Engineer: The target is YALI0C19448p, from Saccharomycetales.

Target sequence: MLARHISKQAVRHASNLSLENAGPLMSGLARVVQPDKKEKVSPIQVKGLKRFWEELAVKDLENGNITVTLGGKSLRTMGQHDLILPATKKPLAHLLMHEWQVLPSLKLKNHSVPLTSLVSRAIDISKSPAVRDAAIKDIMPYIDTDALLIFEPSDSYQGRLRAAQENDFRPVIADAEKFWGVTLKSMDSDKGLLGNRQTAEDKEAVKQWAYTLSPWQLAALERATLTSKSFICGAFLISGKLTPTQVAELVGLETKFQVERWGEVEDTHDVDFCDIRRHLASCSLLARM

Starting minibinder sequence: MTREERILELVRIALKKFVGLDLTPEETAEFSPQESVDAFDALSDEELDYFQDIVDDLAAAME

The two are predicted to dock like this:
């Protein structure tokens, strides 16, 4: 077994992220990695980094659970818990280890370790009812403002966007109504409606469904909802009813029309559109593997 | 292709798409030790098909 090479392509994909997005995962990383990561990497430092990363391992624990270690110590979650997975998630632990093997610097980039971030969140949810309650509370408003429930004016883009929304969103909305036994209200921009709110009864039905989820599923739902700005898409992603690409196409429908008409927008908020599918795929893996 | 070859190819594509690590099949085998291959080999056919479906979806649409 020869672990001589780590691809330089991973470095390029991580360069645009900031440290503040890494949070408590950086705290766990900082306990193991060296503090002088701001300097240019010399050949000697690269050699030391390669040795450091070669100390990553998936370790079986006595109780049958598993962890990922760096230099013999378990990675830690935001809540300062050891990063411990059940044995059934061993393939996920190996993918997570690979996320860490390709880190070229001591700085953790938020978009560089999506699986680790999700596992960390799931463990913290599992350890605290308050964290679980907060996670559900924070995403529930998205059922009112769901990206699939906002229909654009029929005169935009010569009616093509609204026609696409009617064709693409309506079947998904109908399935969601059936899934939760609710009637979802939409905002129709042609009618000048301000705001959208589901009934208290329908929100309670959706919330009770969310409370049935495992910590893994809830962490995935939270990330998918925030990433897509759609609770419906998040729910159907973790249930396997929609693929990551299908979600990205649904919630990116208006952006597709903007790009076709105006060319690609150089706004930093949308620069990582190809990353949205990666984050959604990570949610699918966590929820279902 | 063999199941092991399938798993190595899936891992290679997953590393490329999840972490931006673009390896040849030979480099993937060196980078992903036998323990990783064994962990995926322990999956049921249905579970491996799930992993396959996610990887295929991620590899396809955005090129």
């Amino acid at each position: 077994m020869l672990a001589r090479h780590i691809s330089k392509q991973a470095v390029r994909h991580a360069s645009n992220l900031s440290l503040e997005n890494a949070g408590p995962l950086m705290s766990g990383l900082a306990r193991v990695v060296q503090p002088d990561k701001k300097e240019k990497v010399s050949p000697i430092q690269v050699k030391g980094l390669k040795r450091f990363w070669e100390e990553l391992a998936v370790k079986d624990l006595e109780n049958g659970n598993i962890t990922v270690t760096l230099g013999g110590k378990s990675l830690r979650t935001m809540g300062q818990h050891d990063l411990i997975l059940p044995a059934t998630k061993k393939p996920l632990a190996h993918l997570l280890m690979h996320e860490w093997q390709v880190l070229p610097s001591l700085k953790l980039k938020n978009h560089s370790v999506p699986l680790t971030s999700l596992v960390s969140r799931a463990i913290d949810i599992s350890k605290s009812p308050a964290v679980r309650d907060a996670a559900i509370k924070d995403i529930m408003p998205y059922i009112d403002t769901d990206a699939l429930l906002i229909f654009e004016p029929s005169d935009s883009y010569q009616g093509r966007l609204r026609a696409a929304q009617e064709n693409d969103f309506r079947p998904v909305i109908a399935d969601a109504e059936k899934f939760w036994g609710v009637t979802l209200k939409s905002m129709d921009s042609d009618k000048g409606l301000l705001g959208n709110r589901q009934t208290a009864e329908d929100k309670e039905a959706v919330k009770q469904w969310a409370y049935t989820l495992s910590p893994w599923q809830l962490a995935a739902l939270e990330r998918a909802t925030l990433t897509s700005k759609s609770f419906i898409c998040g729910a159907f992603l973790i249930s396997g009813k929609l693929t990551p690409t299908q979600v990205a196409e649904l919630v990116g429908l208006e952006t597709k029309f903007q790009v076709e008409r105006w060319g690609e927008v150089e706004d930093t908020h949308d620069v990582d559109f190809c990353d949205i599918r990666r984050h959604l795929a990570s949610c699918s893996l966590l929820a279902r593997m | 292709m063999t199941r092991e070859e399938r798993i190595l190819e899936l891992v290679r594509i997953a590393l490329k798409k999840f972490v931006g690590l673009d390896l040849t099949p030979e480099e993937t085998a060196e980078f992903s030790p036998q323990e990783s291959v064994d962990a995926f080999d322990a999956l049921s056919d249905e579970e491996l098909d799930y992993f396959q479906d996610i990887v295929d979806d991620l590899a396809a649409a955005m090129e």

Analyst: All structures and outcomes here come from computation, with nothing measured experimentally.

Engineer: The first variant puts phenylalanine in place of Val19, in binder helix 1. The valine rests against the target's Glu99 and Val102. What happens?

Analyst: Predicted affinity rises sharply. Phe19 keeps those partners and adds target His98, while the binder shifts and brings its Pro33 against target Met97. The larger ring probably fills space that valine leaves open. This variant becomes the parent.

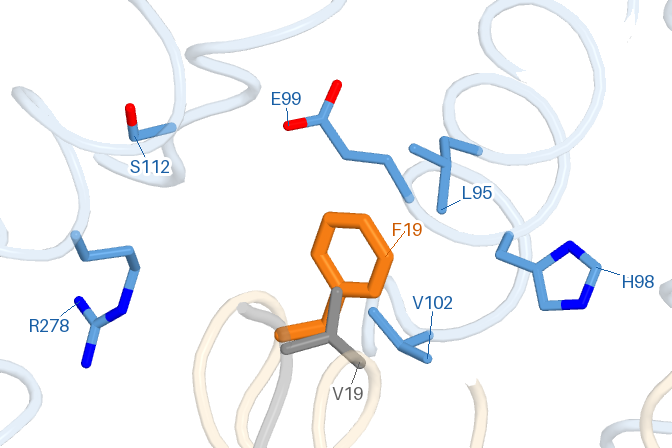
Phenylalanine (orange) in place of binder Val19 (gray), with target residues in blue, including His98, Glu99 and Val102. The close-ups each come from a single predicted structure, whose polar contacts are dashed; the text counts only contacts that most of the models share.

Engineer: What about alanine in place of Ser36? This helix 3 serine lies against target His94 and hydrogen-bonds to it.

Analyst: The predicted effect is strongly negative, and the binder can no longer be placed reliably on the target. Alanine lacks the serine hydroxyl, which suggests that a polar group matters beside the histidine. Ser36 stays.

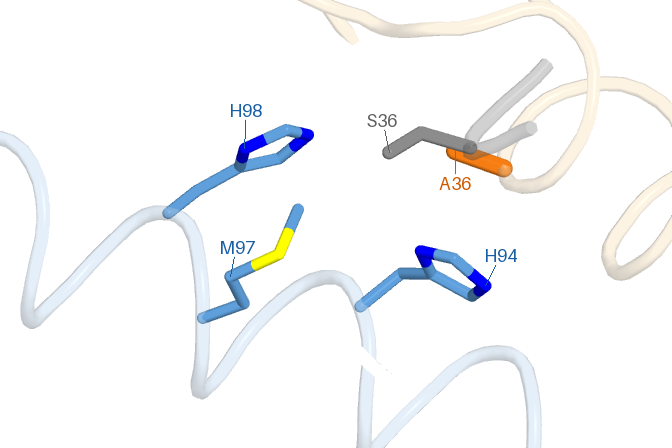
Alanine in place of binder Ser36, with target His94, Met97 and His98.

Engineer: And tyrosine in place of Leu23, a loop residue that just grazes target Val46?

Analyst: That variant is predicted to bind much worse. Tyr23 finds no consistent partner. Binder Phe31 loses target Leu49, although binder Ala39 gains target Pro91. The bulkier ring may fit the loop poorly, but these contacts hardly explain so large a drop. Leu23 stays.

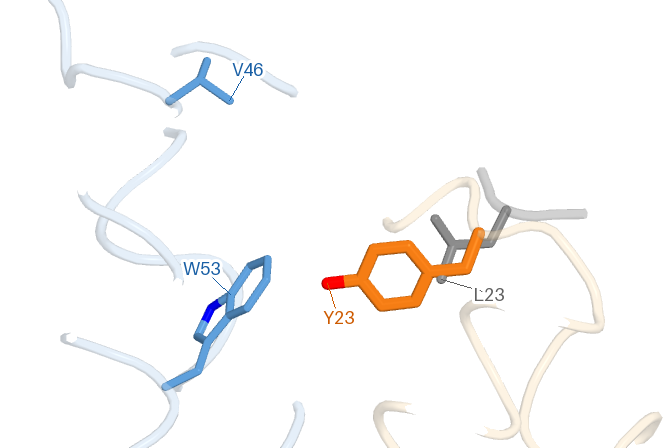
Tyrosine in place of binder Leu23, with target Val46 and Trp53.

Engineer: In helix 4, Tyr50 leans on target Arg288 and hydrogen-bonds to the backbone of target Ser284. How does isoleucine in place of Tyr50 fare?

Analyst: It is predicted to bind better. Ile50 still meets Arg288, without the bond to Ser284. Here too, binder Ala39 gains target Pro91 and binder Phe31 loses target Leu49, so those changes alone cannot explain the previous result. A compact nonpolar side chain may be enough against the arginine's hydrocarbon stem. Ile50 joins Phe19 in the parent.

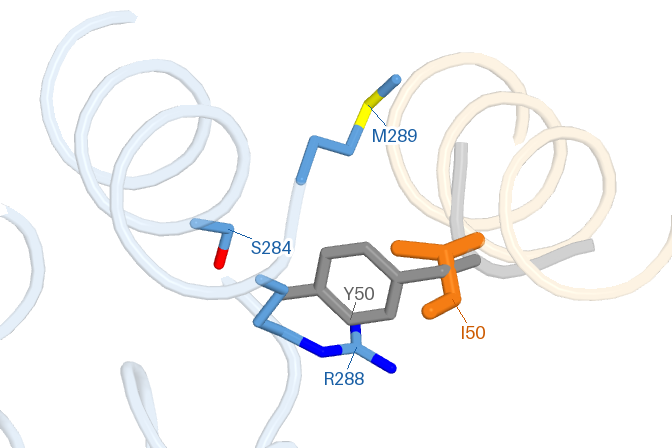
Isoleucine in place of binder Tyr50, with target Ser284, Arg288 and Met289.

Engineer: Next is glutamine in place of Asp57, also in helix 4. The aspartate hydrogen-bonds to target Thr243 and Thr245, including the latter's backbone, and its own backbone bonds to target Arg277.

Analyst: Predicted affinity falls steeply. Gln57 merely touches Thr243, the binder shifts, and its Leu58 loses both packing and a backbone hydrogen bond with Arg277. A short, charged carboxylate seems suited to these hydroxyl and backbone donors in a way the longer, neutral amide is not. Asp57 stays.

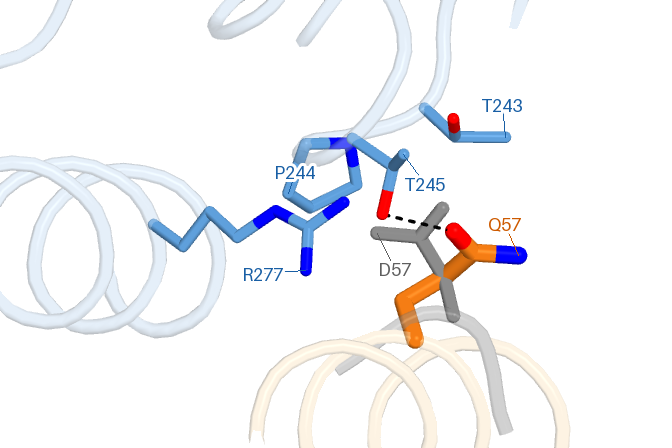
Glutamine in place of binder Asp57, with target Thr243, Pro244, Thr245 and Arg277.

Engineer: Phe18, in helix 1, sits against the target's Ala281, Ser282 and Leu285. What does tyrosine in place of Phe18 do?

Analyst: It has a large negative predicted effect. Tyr18 gains a hydrogen bond to Ser282 and contact with target Arg278, keeping Ala281 but leaving Leu285. Accommodating the hydroxyl probably draws the ring out of its hydrophobic seat, at a cost the new bond does not repay. The parent keeps Phe18.

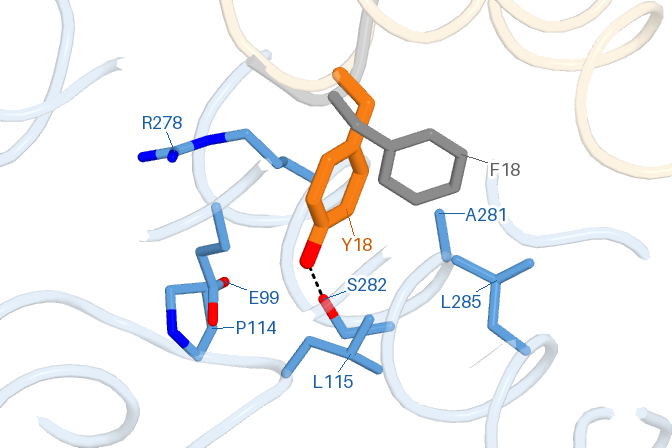
Tyrosine in place of binder Phe18, with target residues including Arg278, Ala281, Ser282 and Leu285.

Engineer: How about glutamate in place of Phe40, which covers target Pro91 and Leu95 from helix 3?

Analyst: The variant is predicted to bind far worse, with no dependable bound arrangement. The likely cause is that a charged group replaces a ring on a nonpolar patch, where shedding its water is costly. Phe40 stays.

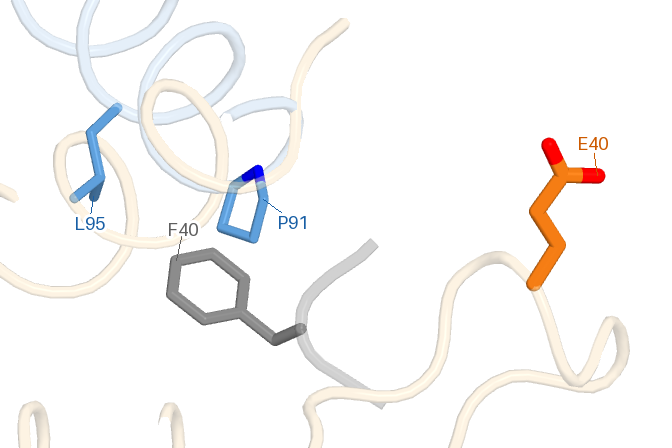
Glutamate in place of binder Phe40, overlaid on the parent's pose beside target Pro91 and Leu95.

Engineer: Ser32, in a binder loop, only brushes target His98. What comes of valine in place of Ser32?

Analyst: Predicted affinity rises. Val32 touches His98 just as lightly, so the contacts do not explain the gain. Its branched side chain might steady the loop. The parent now carries Phe19, Val32 and Ile50.

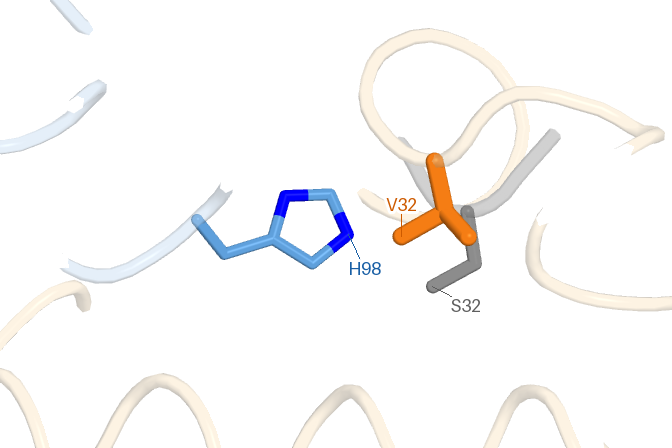
Valine in place of binder Ser32, with target His98.

Engineer: What about proline in place of Phe40, the ring lying on target Pro91 and Leu95?

Analyst: Predicted affinity falls a long way, and no trustworthy placement emerges. Proline is nonpolar, but it probably covers too little of the patch. It also lacks the backbone amide hydrogen and may distort helix 3. The parent is unchanged.

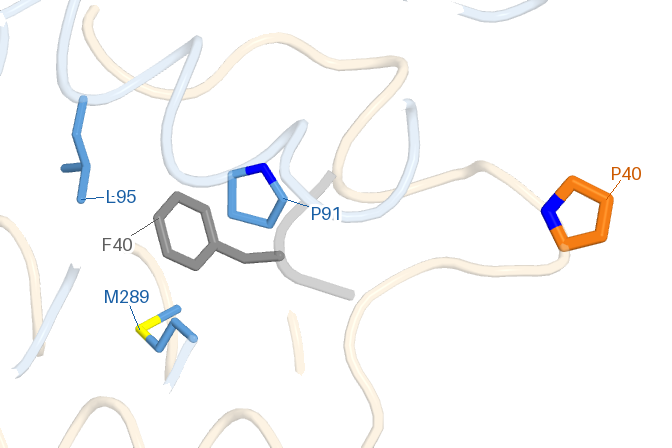
Proline in place of binder Phe40, overlaid on the parent's pose beside target Pro91, Leu95 and Met289.

Engineer: And tryptophan in place of Phe40, facing that same target patch?

Analyst: Predicted binding is about the same. Trp40 holds Pro91 and Leu95 and also reaches target Met289. The site appears to accept a larger aromatic ring without rewarding the extra reach, so Phe40 remains.

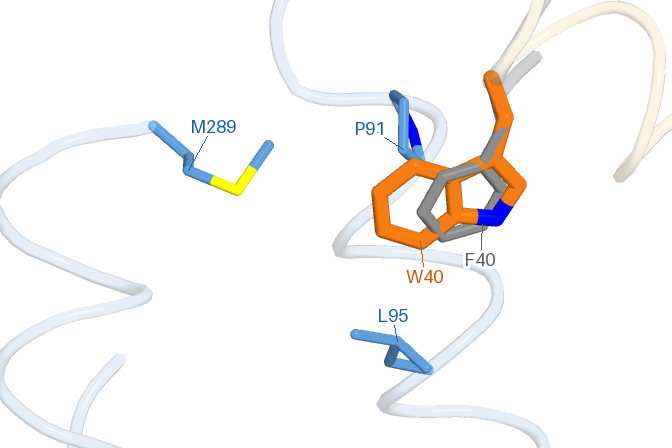
Tryptophan in place of binder Phe40, with target Pro91, Leu95 and Met289.

Engineer: Val55, in helix 4, has no lasting contact with the target. What happens with isoleucine in place of Val55?

Analyst: The predicted effect is essentially neutral. Ile55 finds no regular partner either, and a conservative change off the interface presumably alters little. The mutation is not carried forward.

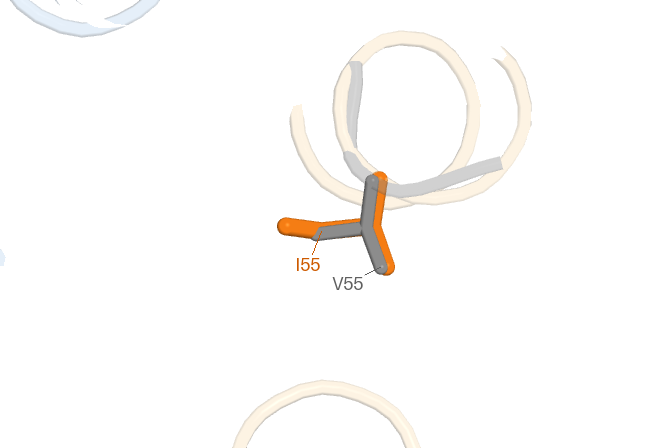
Isoleucine in place of binder Val55, with no target residue near enough to show.

Engineer: What does glutamine in place of Asp57 do in the parent that includes Val32? The aspartate still has its hydrogen bonds with target Thr243, Thr245 and Arg277.

Analyst: The predicted effect is again strongly negative. Gln57 only rests on Thr243, and the binder moves. Its Ile54 leaves target Ala281 and Ser284, and its Leu58 loses the backbone bond to Arg277. New contacts, including a salt bridge from binder Asp53 to target Arg288, apparently cannot replace the aspartate's network. Asp57 is retained.

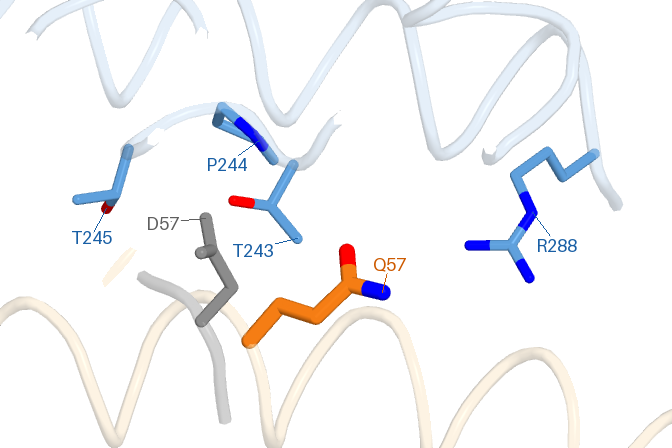
Glutamine in place of binder Asp57, with target Thr243, Pro244, Thr245 and Arg288.

Engineer: Next is glycine in place of Asp22, a binder loop residue with no settled target partner.

Analyst: Predicted affinity hardly moves. Gly22 comes faintly into contact with target Val41. The acidic side chain seems to contribute little here, and the parent keeps Asp22.

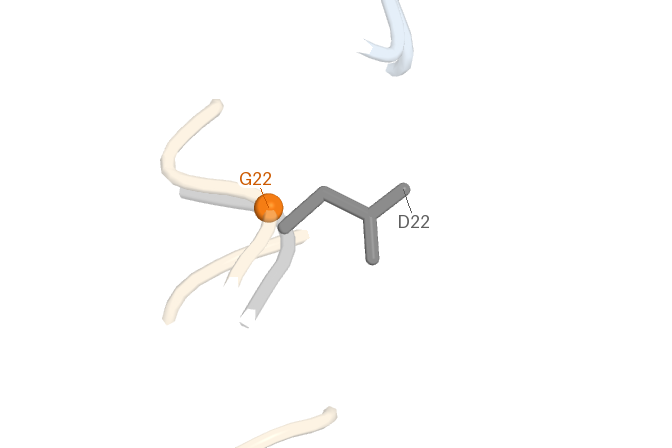
Glycine in place of binder Asp22, with no target residue near enough to show.

Engineer: In the same loop, Leu21 nestles against target Val46 and Val102. How does histidine in place of Leu21 compare?

Analyst: It is predicted to bind about as well as the parent. His21 meets the same valines, so its ring may supply similar packing despite being more polar. Leu21 stays.

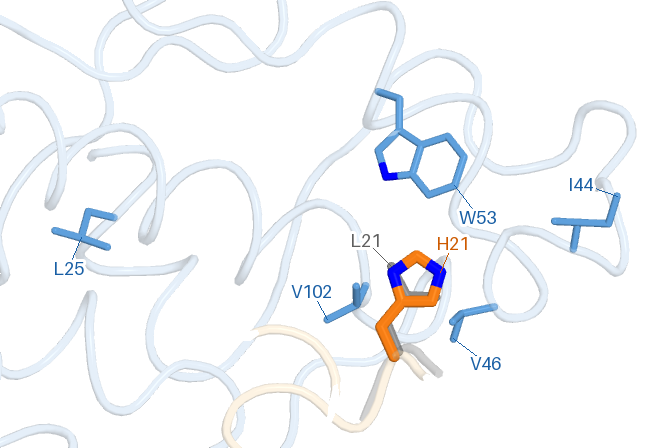
Histidine in place of binder Leu21, with target residues including Val46, Trp53 and Val102.

Engineer: And threonine in place of Phe40, which still lies over target Pro91 and Leu95?

Analyst: Predicted affinity falls heavily, and the bound position becomes uncertain. Threonine is small and partly polar, and probably leaves the patch uncovered. Together with glutamate, proline and tryptophan, it points to a need for a large hydrophobic side chain. Phe40 stays.

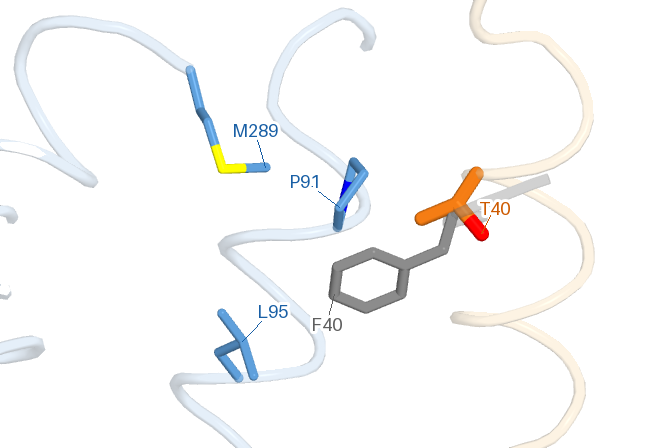
Threonine in place of binder Phe40, overlaid on the parent's pose beside target Pro91, Leu95 and Met289.

Engineer: Which design ranks best overall?

Analyst: The one with phenylalanine in place of Val19, valine in place of Ser32 and isoleucine in place of Tyr50. It is predicted to bind far better than the starting design, and its interface is modelled with confidence.

Its sequence: MTREERILELVRIALKKFFGLDLTPEETAEFVPQESVDAFDALSDEELDIFQDIVDDLAAAME

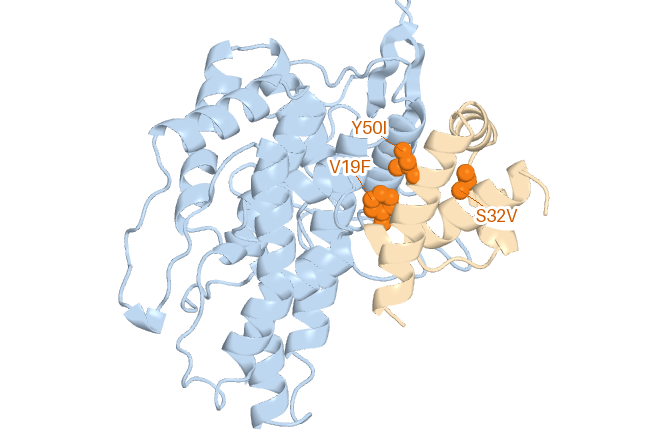
The whole complex, with the target in pale blue, the binder in pale orange, and binder Phe19, Val32 and Ile50 as orange spheres.

Engineer: What does this target want from a binder?

Analyst: The predictions favor aromatic packing held in position by specific polar residues. Phenylalanine suits binder position 18, against target Ala281, Ser282 and Leu285, and position 19, against target His98, Glu99, Val102 and Leu115. Position 40 calls for phenylalanine or tryptophan over target Pro91 and Leu95. The favored polar residues are Asp57, bonding to target Thr243 and Thr245, and Ser36 beside target His94, although the best design's model shows that serine only packing. Isoleucine is preferred at 50, against target Arg288, and valine at 32, for less clear reasons.

They disfavor glutamate, proline or threonine at binder position 40, tyrosine at 18 or 23, alanine at 36 and glutamine at 57. The mutations tried at 21, 22 and 55 make little difference. An added hydrogen bond or salt bridge need not raise predicted affinity, especially when existing packing is lost along the way.